The target is the Holliday junction resolvase RusA from Veillonellaceae.

Target sequence: MNQPYTFTITGRPITKKNSMRRTKNSLMQSKQYAAYEESALWQLKVRHKENTIDCPVIMTALYYMPNRKSWPDLIGLLQATCDILEKAAILANDRLVVGFGDSRIAGIDKQNPHVDIGIEIVPTDGIAYTLDPYVLKNMRRA

Starting minibinder sequence: QDLSDYGIAFTNPDDDSFYRFDFKTDILYYTDADGNETSYDLKEARKIAEKKKAEGNLNAKLILEAIDAR

All structures and binding outcomes here are computed predictions, and none has been measured.

## Mutant 1

Do E55N and N59S improve or worsen binding? Neither; they look neutral in the prediction, so the starting design remains the baseline. Like N59, the shorter serine hydrogen-bonds to target T10, but it gives up the packing and the bond to that residue's backbone. Position 55 only grazes target Q111 either way.

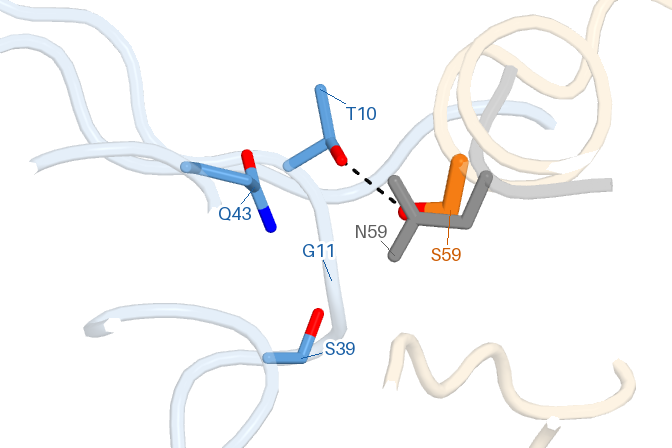
N59S, with the old side chain gray, the new one orange, and target T10, G11, S39 and Q43 blue. These views use one predicted model apiece and draw its polar contacts as dashes; the description keeps to bonds found in a majority of the models.

## Mutant 2

What is the verdict on A33K with G56S: tighter, looser or the same? Looser, by prediction. In the baseline's loops, A33 brushes target M28 and the G56 backbone hydrogen-bonds to target N112. The mutant cannot be placed reliably, so a need for glycine's flexibility is only a guess.

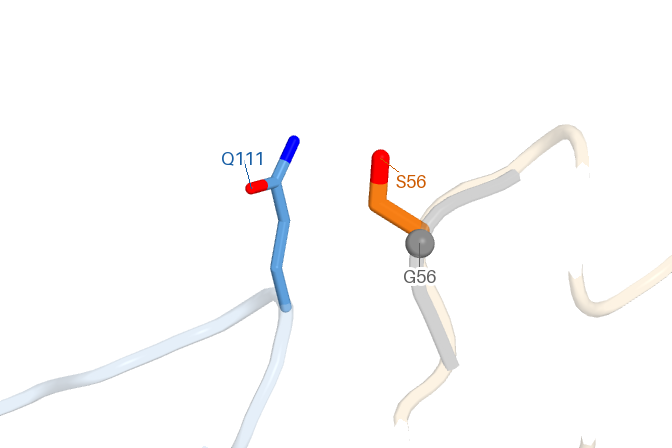
G56S beside target Q111.

## Mutant 3

With Y6H, I8K and D16A, would the complex be more or less stable? Far less stable, as modelled, with no dependable docking. Binder Y6 and I8 originally lie against target W42, while D16 forms a salt bridge with target R12. Polar groups around the tryptophan and the lost charge pair could both hurt.

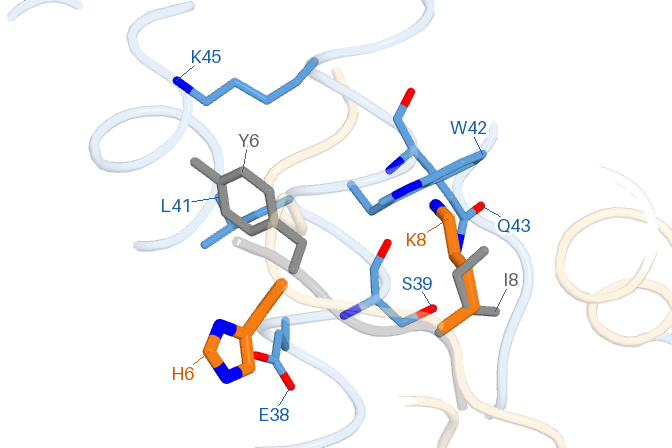
Y6H and I8K laid onto the baseline pose, with target E38, S39, L41, W42, Q43 and K45.

## Mutant 4

Is binding up, down or flat after Q1M and A9L? Down, in the prediction, and the binder's placement is uncertain. Methionine cannot reproduce the hydrogen bond from Q1 to target K45, and leucine may be too large where A9 meets target A35.

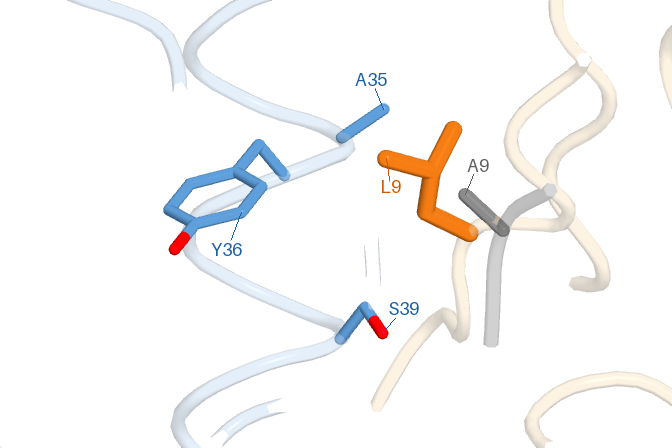
A9L beside target A35, Y36 and S39.

## Mutant 5

Do S17F and D32R improve or worsen binding? They are predicted to worsen it. Both original residues merely skim target M28. Larger side chains might crowd this edge, but no trustworthy structure emerges to explain the loss.

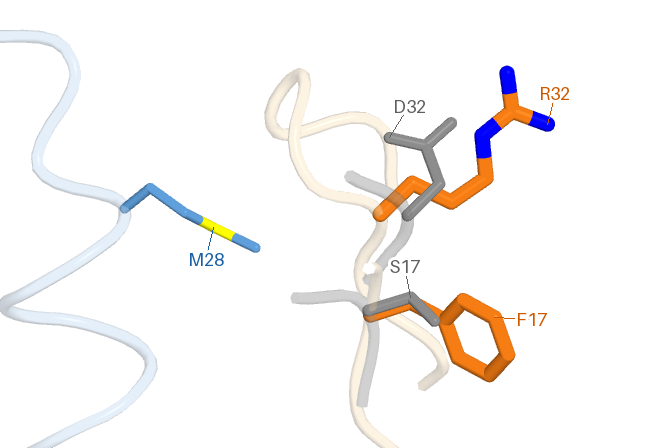
D32R and S17F near target M28.

## Mutant 6

Do Q1D, A9S and L58Y make binding tighter, looser or the same? Much tighter, by prediction, and this becomes the baseline. In the first strand, S9 keeps alanine's contacts and adds a hydrogen bond to the backbone of target A35. In the second helix, Y58 spreads across target T10 as well as N112. D1 loses glutamine's hold on target K45. The small hydroxyl and the broad ring are both plausible contributors, but neither is tested alone.

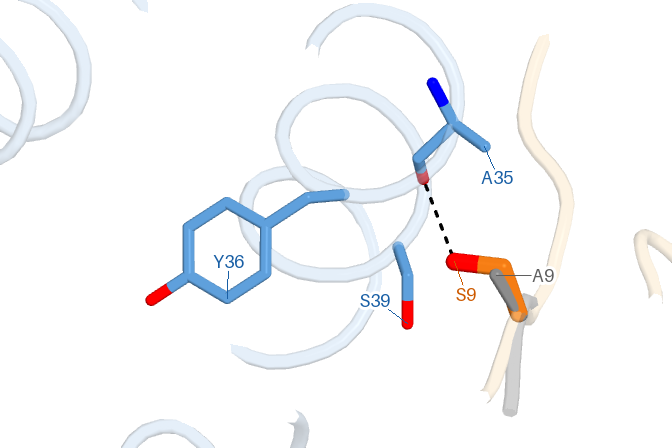
A9S beside target A35, Y36 and S39.

## Mutant 7

Would D15L and A49L leave the complex more or less stable? More stable, as computed, and both join the baseline. Loop residue D15 has no lasting contact, whereas leucine rests against target R12 and K69 and bonds through its backbone to target Q32. It probably suits the hydrocarbon stems of those basic residues, although binder D16 loses its salt bridge to target R12. Position 49 stays off the interface.

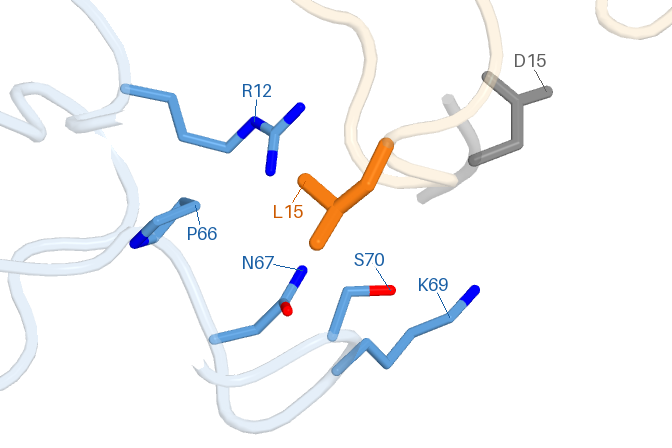
D15L among target R12, P66, N67, K69 and S70.

## Mutant 8

Up, down or flat: where does binding go after S9A and L15D? Sharply down, in the prediction. These reversions remove serine's hydrogen bond to target A35 and all of leucine's contacts. Binder D16 regains its salt bridge with target R12, apparently too little compensation.

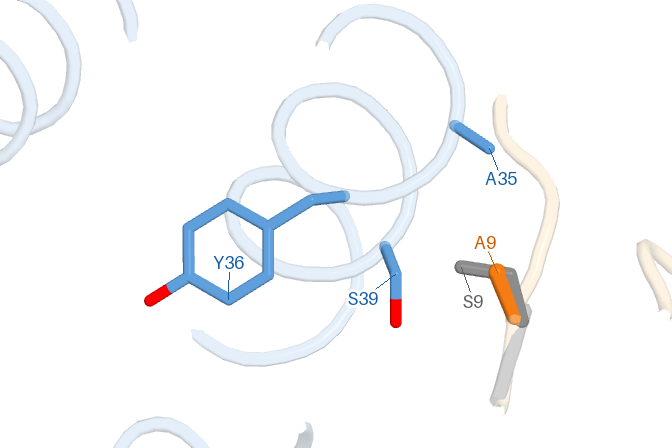
S9A beside target A35, Y36 and S39.

## Mutant 9

Do I8V and K43S help or harm binding? Neither, as modelled, so they are not kept. Valine covers target W42 as isoleucine does, and position 43, in the binder's first helix, makes no lasting contact in either form.

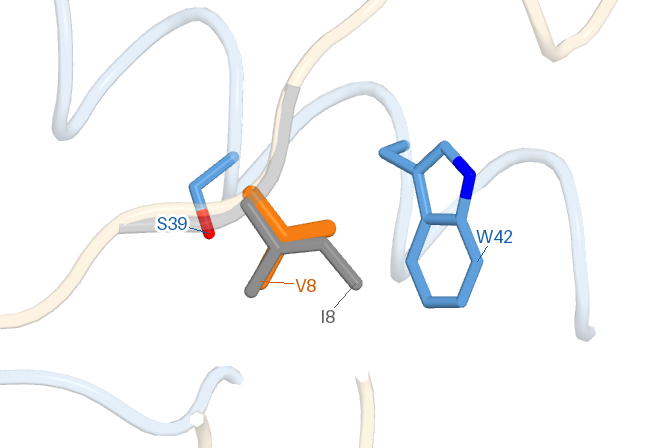
I8V beside target S39 and W42.

## Mutant 10

What is the verdict on L3Y with F18L? Much looser predicted binding. In the second strand, F18 spans target M28, K31, Q32 and A35, of which leucine reaches only K31 and A35. Y3 gains a hydrogen bond to the backbone of target K45 but leaves W42. Binder G7 and S9 also lose their backbone bonds to target S39, suggesting that the first strand shifts.

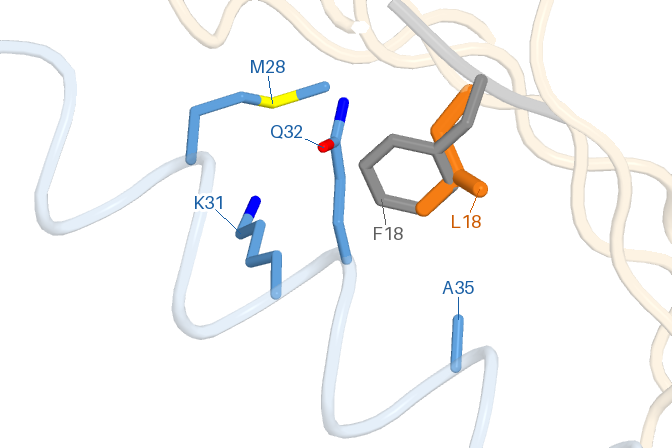
F18L against target M28, K31, Q32 and A35.

## Mutant 11

If L3V and A66F went in, would the complex be more or less stable? Less stable, by prediction. Both positions leave target W42: V3 only grazes target E38 and L41, and F66 meets target V46. Binder Y6 loses its packing too, so the cluster around the tryptophan seems to need the right shapes as well as hydrophobicity.

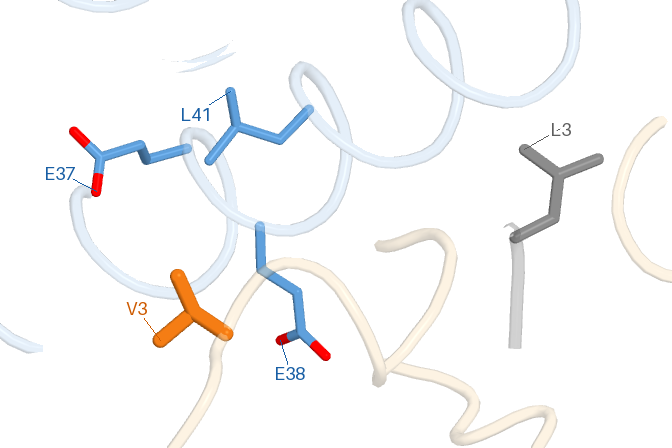
L3V, with the old binder laid onto the new pose, near target E37, E38 and L41.

## Mutant 12

Is binding up, down or flat after L3E and E55A? Far down, as computed, with no reliable placement. Binder L3 nestles against target W42 and V46, where a carboxylate would probably be costly to bury. E55 hardly reaches target Q111, making its replacement the less likely cause.

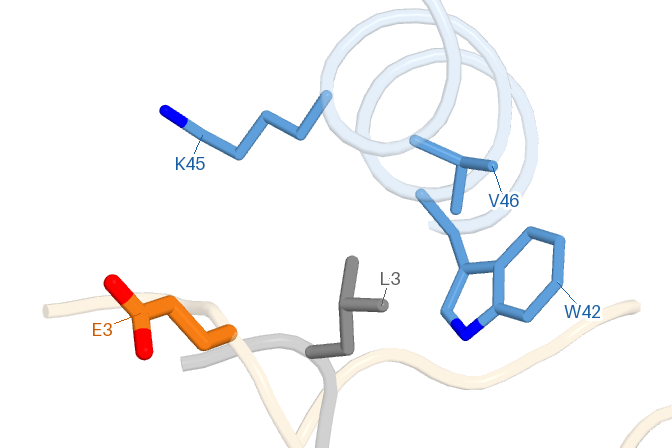
L3E laid onto the baseline pose, with target W42, K45 and V46.

## Mutant 13

Do T11D and G35D improve or worsen binding? Neither, in the prediction, and the baseline stands. D11 trades packing against target R12 for a salt bridge and also hydrogen-bonds to target Q32. D35 pairs with target K31, which glycine only brushes. The cost of stripping water from these charges may cancel the gain.

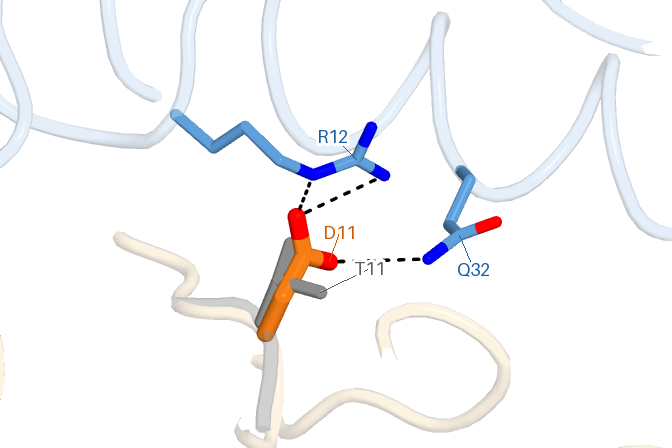
T11D beside target R12 and Q32.

## Mutant 14

Tighter, looser or the same with I8V, T11F and Y58L? Much looser, as modelled. V8 still meets target W42. F11 reaches target R12 and P66, but binder L15 loses its contacts, perhaps displaced by the ring. L58 stays against target T10 and N112, while its backbone bond moves from target Q111 to N112. Either of these last two replacements could be responsible.

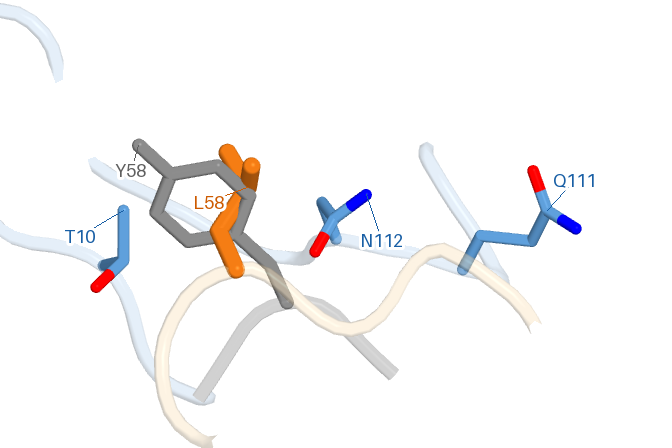
Y58L beside target T10, Q111 and N112.

## Mutant 15

Would I8V with D22S make the complex more or less stable? More stable, by prediction, and both enter the baseline. Position 8 remains against target W42, and position 22, in the second strand, has no lasting contact before or after. I8V looks neutral alongside K43S, which hints at a role for D22S, but the contacts do not explain the gain.

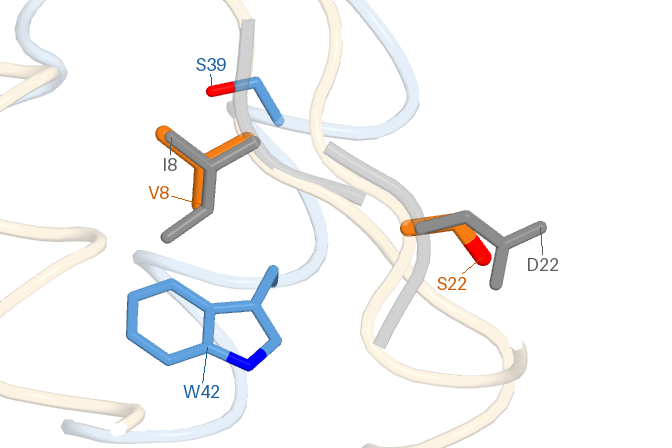
I8V and D22S, with target S39 and W42.

## Mutant 16

Does binding go up, go down or stay flat after D1W, D14E and F18Y? Far down, in the prediction, and the docking is uncertain. In this baseline D1 forms a salt bridge with target K45, which tryptophan cannot do. Tyrosine adds a hydroxyl that may not fit where F18 lies along the target helix. D14 only skims target K69.

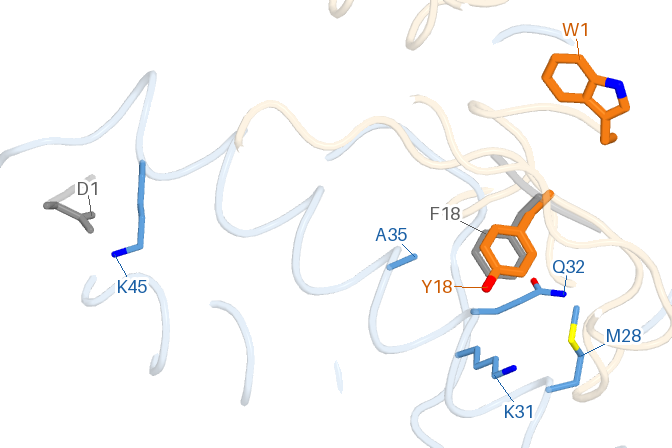
F18Y and D1W laid onto the baseline pose, with target M28, K31, Q32, A35 and K45.

## Mutant 17

Do D1I and T11S improve or worsen binding? They are predicted to worsen it greatly. I1 touches target K45 without pairing with its charge, and S11 swaps packing against target R12 for a hydrogen bond. Binder P13 also loses its backbone bond to target N67. Any of these losses may matter.

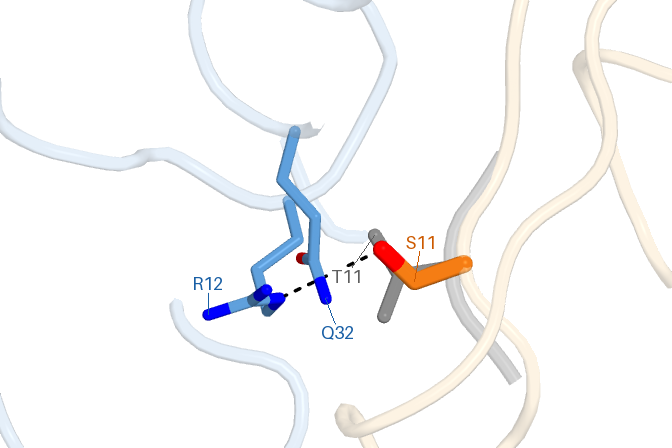
T11S beside target R12 and Q32.

## Mutant 18

What is the verdict on D14L with D32I? Much looser, as computed, with no dependable arrangement of the complex. D14 makes only glancing contact with target K69, as does D32 with target M28, so the contacts leave this large loss unexplained.

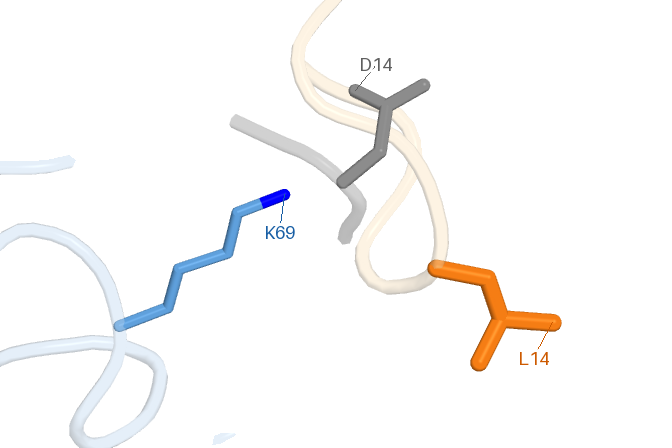
D14L laid onto the baseline pose, near target K69.

## Mutant 19

With S9L, F23M and D34P, would the complex be more or less stable? Far less stable, by prediction, and the binder cannot be placed with confidence. The replacements remove the hydroxyl bonded to target A35, the ring against target W42 and the charge paired with target K24. Leucine at position 9 again accompanies a loss, consistent with a cramped site.

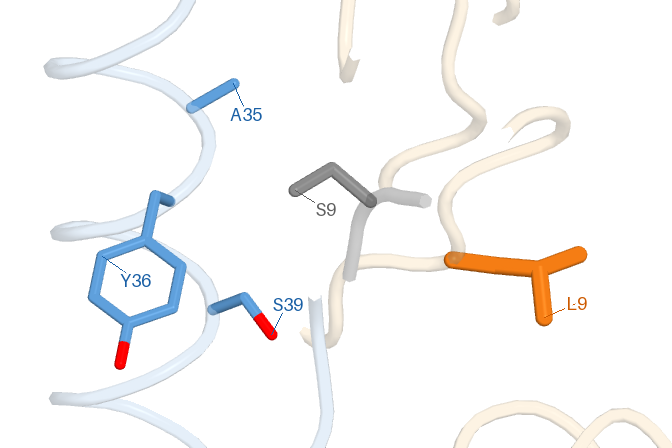
S9L beside target A35, Y36 and S39.

## What the predictions favor

The best design is mutant 15, predicted to bind far better than the start. It carries Q1D, I8V, A9S, D15L, D22S, A49L and L58Y.

Final sequence: DDLSDYGVSFTNPDLDSFYRFSFKTDILYYTDADGNETSYDLKEARKILEKKKAEGNYNAKLILEAIDAR

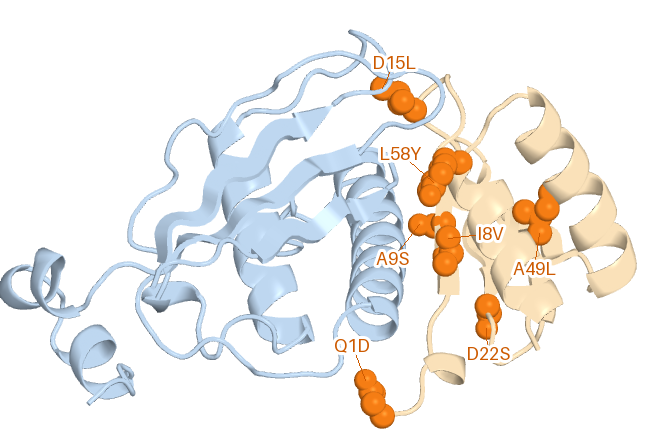
The final complex, with the target pale blue, the binder pale orange and side chains that differ from the start as orange spheres.

The predictions favor a fitted hydrophobic cluster around target W42, built from binder L3, Y6, F23, A66 and valine or isoleucine at position 8. Beside target A35, they favor a small hydrogen-bond donor at binder position 9 and phenylalanine at 18. Binder T11 and L15 supply packing against target R12, while Y58 and N59 hold target T10. Acidic binder residues at 1 and 34 pair with target K45 and K24.

The models argue against charge or altered shape at binder position 3, bulk at 9 or 11, and replacing F18, D14 or D32, although those aspartates scarcely meet the target. Extra salt bridges do not necessarily improve predicted binding. Because every mutant combines replacements, these preferences for individual positions remain inferences.